# Reading a minibinder's interface with MraZ

The surface this binder covers on MraZ, a transcriptional regulator from Planctomycetota, is mostly helical, with neighbouring strands and loops. Leucines and aromatic rings lie among polar and charged side chains. The 78-residue minibinder meets them with two helices and a connecting loop.

Target sequence: MLFLGEYEHNLDQKQRLAIPAEIRDSMSKELHGEAFVAAPGANGALWLWPEKTFAQLSARLGQNLLGEEALVQFERLFFSQAARIPLDSAGRVRIPDRLLARYGLTAQVLVLGVRDHLEVVRPEEWRGKQQELQPLEGEIWRRARAALATEPPK

Starting binder: GEAEKQQALKDIAADIEDLKIDIVILKKAIPFLKDRKRKDPANAEFLQKVIDIAKGKLQNAIKFKAKQKEKYQIVKNS

Predicted structure:
Amino acid sequence: MLFLGEYEHNLDQKQRLAIPAEIRDSMSKELHGEAFVAAPGANGALWLWPEKTFAQLSARLGQNLLGEEALVQFERLFFSQAARIPLDSAGRVRIPDRLLARYGLTAQVLVLGVRDHLEVVRPEEWRGKQQELQPLEGEIWRRARAALATEPPK
Amino acid sequence: GEAEKQQALKDIAADIEDLKIDIVILKKAIPFLKDRKRKDPANAEFLQKVIDIAKGKLQNAIKFKAKQKEKYQIVKNS
Repeated sequence: MLFLGEYEHNLDQKQRLAIPAEIRDSMSKELHGEAFVAAPGANGALWLWPEKTFAQLSARLGQNLLGEEALVQFERLFFSQAARIPLDSAGRVRIPDRLLARYGLTAQVLVLGVRDHLEVVRPEEWRGKQQELQPLEGEIWRRARAALATEPPK
Repeated sequence: GEAEKQQALKDIAADIEDLKIDIVILKKAIPFLKDRKRKDPANAEFLQKVIDIAKGKLQNAIKFKAKQKEKYQIVKNS
């Protein structure tokens, strides 16, 4: 089950975000549950996990963080700053105001499908990242071609 | 009013203190996560995802702390 695509959406007057229909159609109660978990993610973005996906992540995280005080403190931080946000009957979630403020999310947002989770970003931040990467495109291509030329077949 | 101003300053200061603690926790945790990934190749992909999340959270905490410090001065000087 894969979450894919970019979707421009608006937060409504009650700060609810409609989950894109394409994403909702790819979900099932048995595999994903009836809620998302909003949590800080990579790249300074706010991530939305299906609740059952987050539960699997949580179990695996617990198995891998034993023994170190610094990792115990990280675990406490990770879970205490996550929020369960149920889907309503119209397919919307309400993101807590503190997370909206933390990530500068107002009015217009971009929802990204990223395999097993969603990312909610400001559109201008996403466009700025695309512009930053554009000058590096040729170098990325040259390095990829060089790697393919020297790698034996798998 | 003045009472509302002082409450706002107290709330902002509390946020700043919480962010300082978060930053310390994340800075200490990341090296341990990297060490754990090196020692556990079977879980390396998962642990890299956890490292990336921790780094993203650290980046956001630093940015938001700077924003809250600026907000504090604006409210104090209002």

All structures here are computed, and each effect on binding is a judgement drawn from the modelled interface rather than a measurement. Every candidate is compared with the parent, the best design so far. Replacements are always in the binder, and target residues are labelled as such.

## The connecting loop and the helix faces

What does F46Y do, early in helix 2?

Prediction: The modelled interface deteriorates sharply. In the parent, F46 nestles against target L57, R60, L61 and N64. Tyrosine adds a hydroxyl that may be hard to accommodate beside the leucines, though the candidate cannot be placed reliably enough to tell.

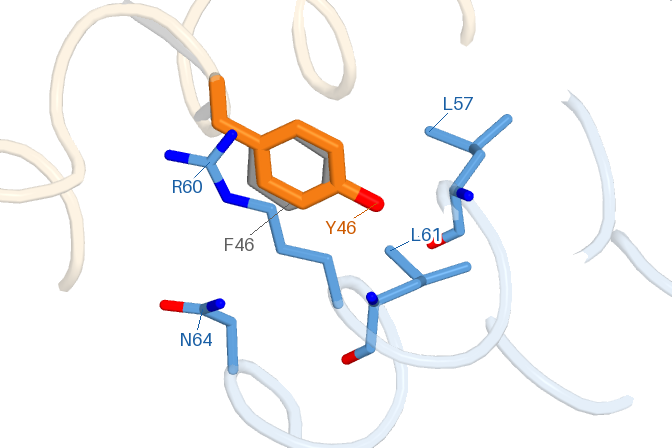
F46Y laid onto the parent's pose beside target L57, R60, L61 and N64, with the old side chain gray, the new one orange and target residues blue. Throughout, dashed lines are the polar contacts of just the one model drawn; only those that persist from model to model count as bonds in the text.

How does N43E in the loop fare together with G56N in helix 2?

Prediction: Computed binding goes far down, and no dependable arrangement emerges. The parent's N43 hydrogen-bonds to target R60, while G56 just grazes target G41 through G44. Glutamate could in principle pair with arginine, and asparagine needs more room than glycine, but their effects cannot be separated here.

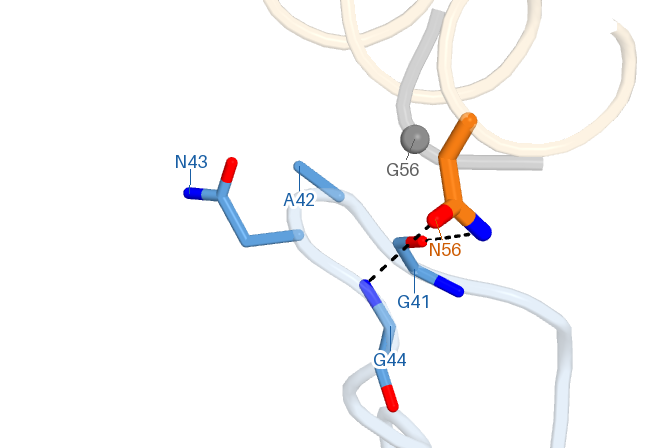
G56N beside target G41, A42, N43 and G44.

What if helix 2 takes A54M and F64Q?

Prediction: The pair is expected to be very harmful. The parent's A54 sits against target F74, and its F64 lies on target R102. The new contacts are uncertain, but methionine may crowd the target's ring, while glutamine gives up an aromatic face suited to arginine.

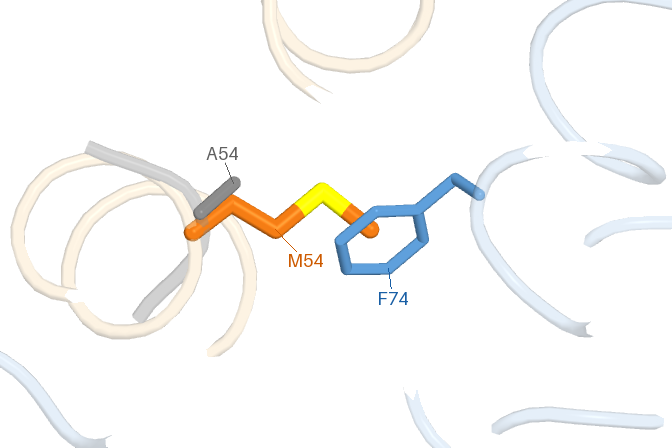
A54M laid onto the parent's pose beside target F74.

And A29Y in helix 1, combined with N60L in helix 2?

Prediction: The effect is strongly negative, leaving the binder's position unresolved. A29 is another small residue against target F74, where tyrosine may not fit. N60 touches target Y103 and hydrogen-bonds to target R102, a bond that leucine's side chain cannot make. Either replacement could be responsible.

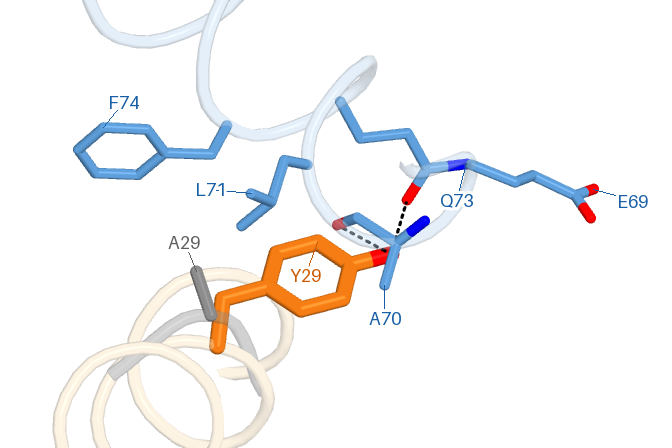
A29Y with target E69, A70, L71, Q73 and F74.

## Along the target's helices and strands

What follows from I25W in helix 1 and K49F in helix 2?

Prediction: The modelled interface improves, and this candidate becomes the parent. I25 touched target Q73 and L77, whereas the broader W25 lies along target E69, A70 and Q73. Position 49 trades a salt bridge with target D116 for packing against target W47, W49 and L57, natural company for a phenyl ring.

Elsewhere, binder A29 gains contact with target A70 and binder R36 with target L71, while binder D22 loses its hydrogen bond to target Q81. Added packing plausibly outweighs the lost polar bonds, though neither replacement can take the credit alone.

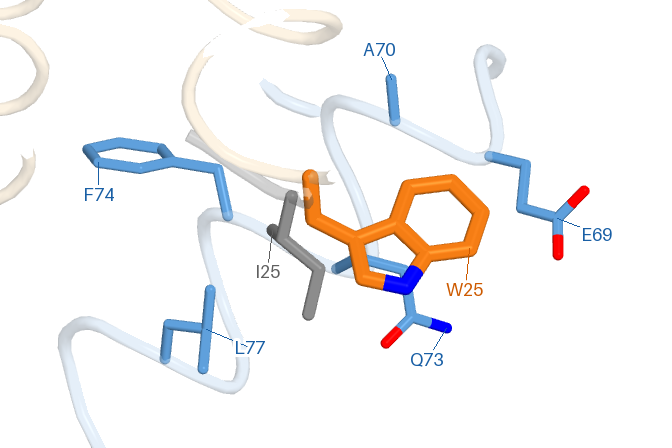
I25W with target E69, A70, Q73, F74 and L77.

How does this parent respond to V50G and F64N, both in helix 2?

Prediction: They greatly destabilize the modelled complex, and no trustworthy placement remains. V50 had rested on target L61 and F74. Glycine removes that side chain and tends to loosen helices, while asparagine removes the ring that covered target R102. Both losses may contribute.

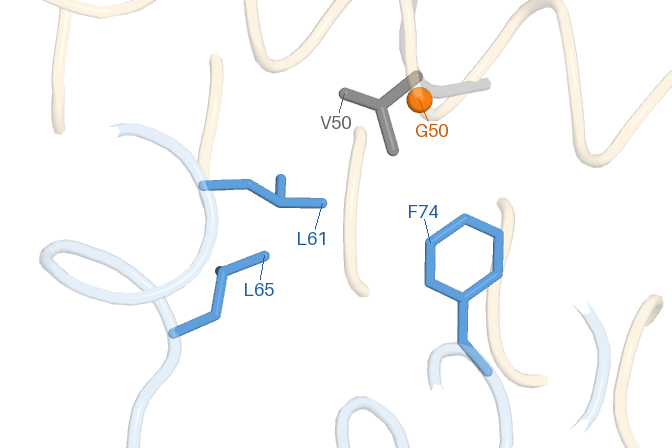
V50G with target L61, L65 and F74.

What about V50I, accompanied by K28Q in helix 1?

Prediction: Computed binding goes down. I50 still meets target L61 and F74, and position 28 only brushes target A70 before and after. However, binder W25 and A29 lose their packing with target A70, as does binder R36 with target L71. The extra carbon of isoleucine may nudge helix 1 away, although K28Q could also matter.

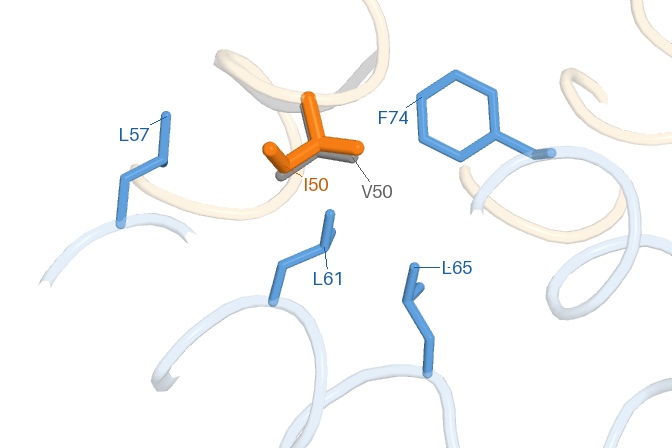
V50I with target L57, L61, L65 and F74.

What happens with L33E alone, in helix 1?

Prediction: The replacement is very harmful in the model, which finds no convincing fit. L33 makes a leucine-to-leucine contact with target L71. Glutamate would probably bring a charge into an oily spot, shedding water without adequate compensation.

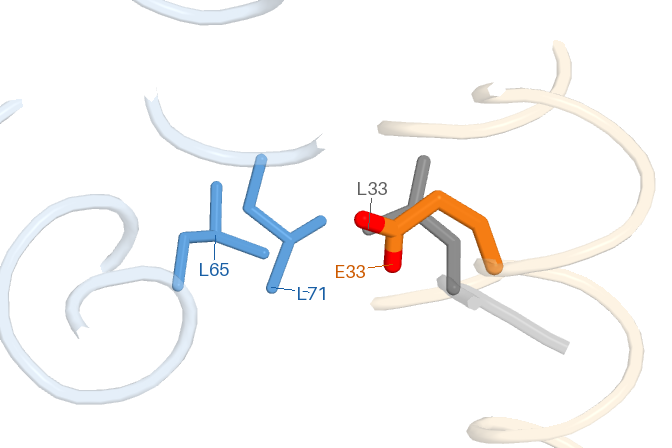
L33E with target L65 and L71.

## Beside the target's loops

What does G56N do on its own?

Prediction: The modelled interface deteriorates severely. Although G56 hardly touches target G41, A42, N43 and G44, the asparagine variant has no well-defined placement. Having no side chain probably lets helix 2 approach this stretch closely. G56N could therefore account for the earlier result with N43E, whose own effect remains unknown.

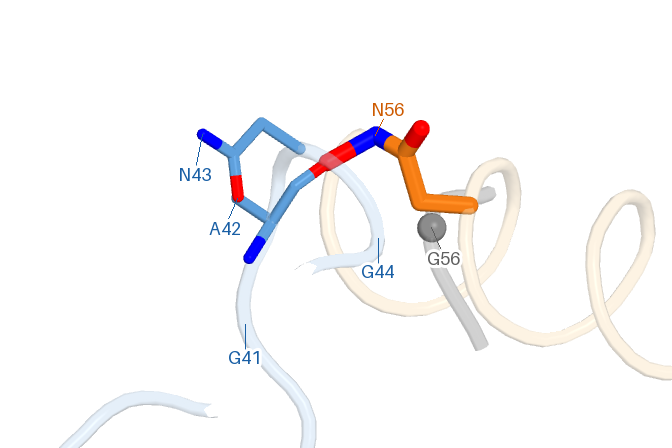
G56N next to the target stretch from G41 to G44.

Nearby on helix 2, how do A54Y and Q59N fare?

Prediction: Computed binding drops steeply, with no reliable geometry to inspect. Q59 only skims target N43 and G44, whereas A54 rests directly on target F74. Crowding at position 54 would fit both the tyrosine and methionine results, but neither replacement appears alone.

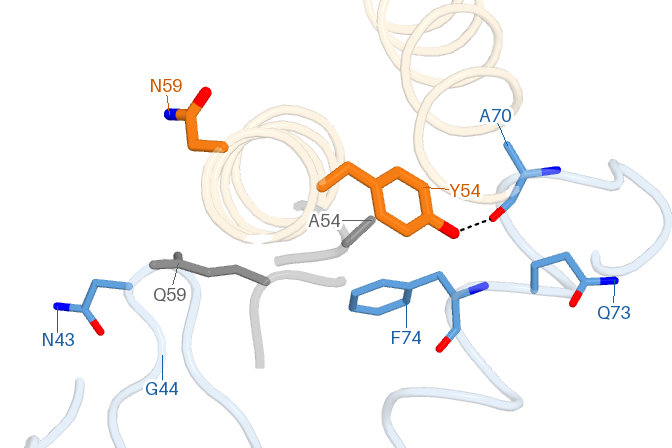
A54Y and Q59N with target N43, G44, A70, Q73 and F74.

What if F32H in helix 1 is paired with F46Y?

Prediction: The effect is strongly negative. F32 packed against target E68, A70 and L71; histidine keeps the latter two and hydrogen-bonds to the glutamate. Y46 bonds to the backbone of target L57 and L61, but no longer packs against target L57 or N64.

Other polar links appear, including a salt bridge from binder R36 to target E68, while binder L26, A29 and R36 all lose some packing. New polar bonds must repay the cost of displacing water, and here they apparently do not make up for a poorer fit.

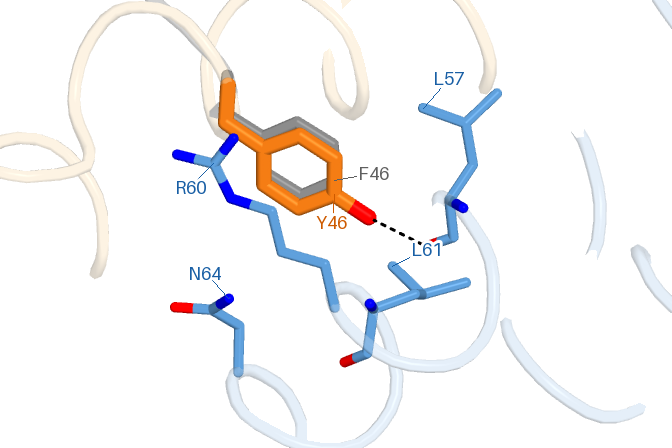
F46Y with target L57, R60, L61 and N64.

What does R36V do, near the end of helix 1?

Prediction: It markedly destabilizes the modelled complex. Arginine reaches the backbone of target N64 and L66 with hydrogen bonds and leans on target L71. The short, nonpolar valine keeps no lasting contact, and binder W25, L26 and F32 lose packing too. This suggests that R36 anchors the helix.

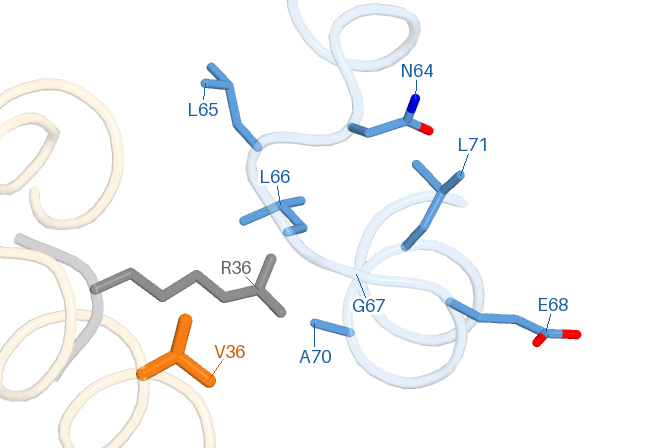
R36V with target N64 through E68, A70 and L71.

## The edges and centre of the interface

What is the effect of F64Q by itself?

Prediction: Computed binding falls a long way. Glutamine does not keep the ring's contact with target R102, and binder N60 also loses its hydrogen bond to that arginine. Phenylalanine may hold the arginine in position, which would also fit the earlier candidates containing F64Q or F64N.

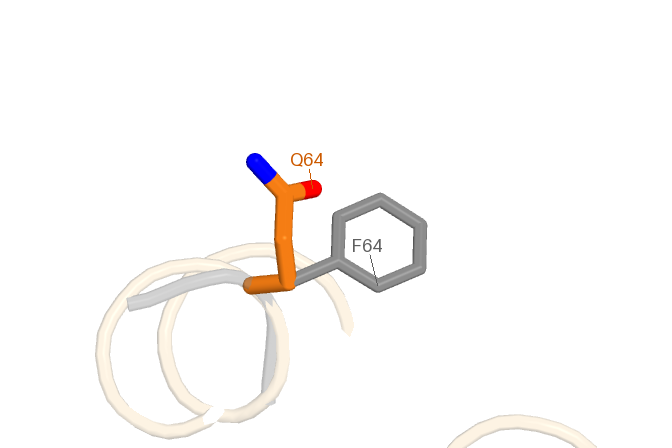
F64Q, with the parent laid onto the candidate's pose.

How do D18Q and F32A fare together in helix 1?

Prediction: The effect is positive, and both pass into the new parent. Position 18 has no persistent target contact in either form. A32 still touches target L71 but gives up target E68 and A70. Binder A29 also loses target A70, and binder K63 its salt bridge with target E125. The contacts do not explain the gain, and neither replacement can be singled out.

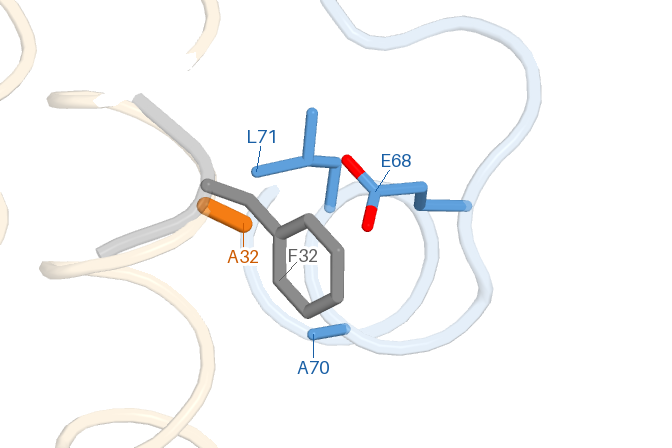
F32A with target E68, A70 and L71.

What happens when helix 2 takes K57M?

Prediction: Computed binding goes up, and this candidate becomes the parent. Lysine lay against target P40, L77 and F78 and hydrogen-bonded to that leucine's backbone, but its positive charge sat near target R102. Methionine gives up the bond, keeps the packing and also reaches target F74, while binder K63 regains its salt bridge with target E125. A neutral chain of similar reach probably suits this oily site and relieves the repulsion.

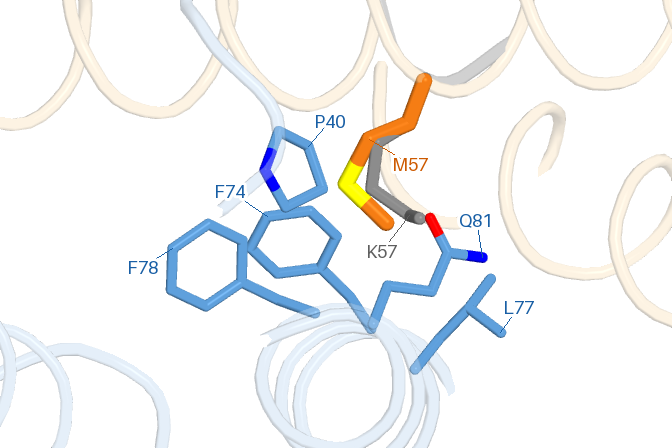
K57M with target P40, F74, L77, F78 and Q81.

What does L26F do in helix 1?

Prediction: It is harmless, with computed binding about unchanged, so the parent stays. Phenylalanine meets target F74 and L77 just as leucine does, and binder R36 picks up contact with target L71. Either hydrophobic side chain seems adequate here.

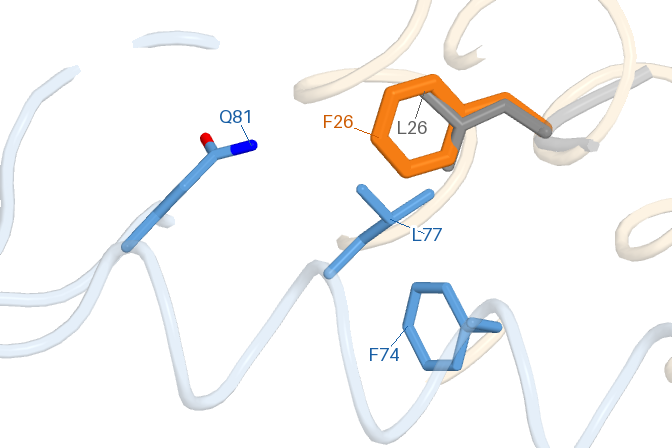
L26F with target F74, L77 and Q81.

## The whole interface

The best design carries D18Q, I25W, F32A, K49F and K57M, and its modelled interface is well defined and far better than that of the start.

Its sequence: GEAEKQQALKDIAADIEQLKIDIVWLKKAIPALKDRKRKDPANAEFLQFVIDIAKGMLQNAIKFKAKQKEKYQIVKNS

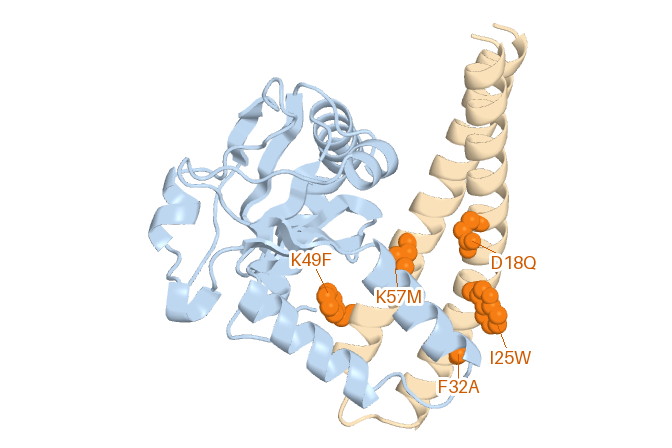
The whole complex, with the target pale blue, the binder pale orange and the side chains that differ from the start as orange spheres.

The predictions favor a nonpolar centre. Binder L26, V50, I53 and M57 gather around target F74, with leucine or phenylalanine acceptable at 26, while binder L33 and F46 cover target leucines. The aromatic residues W25 and F49 are favored as a pair, as are Q18 and A32 for less evident reasons.

Around that centre, the predictions favor R36 for reaching the target's backbone, F64 alongside N60 at target R102, and glycine at 56. They argue against glutamate at 33 and prefer methionine to a charged lysine at 57. Tyrosine at 46 is also disfavored. More tentatively, since the evidence comes from paired replacements, they favor keeping valine at 50 and avoiding bulky side chains in place of the alanines at 29 and 54.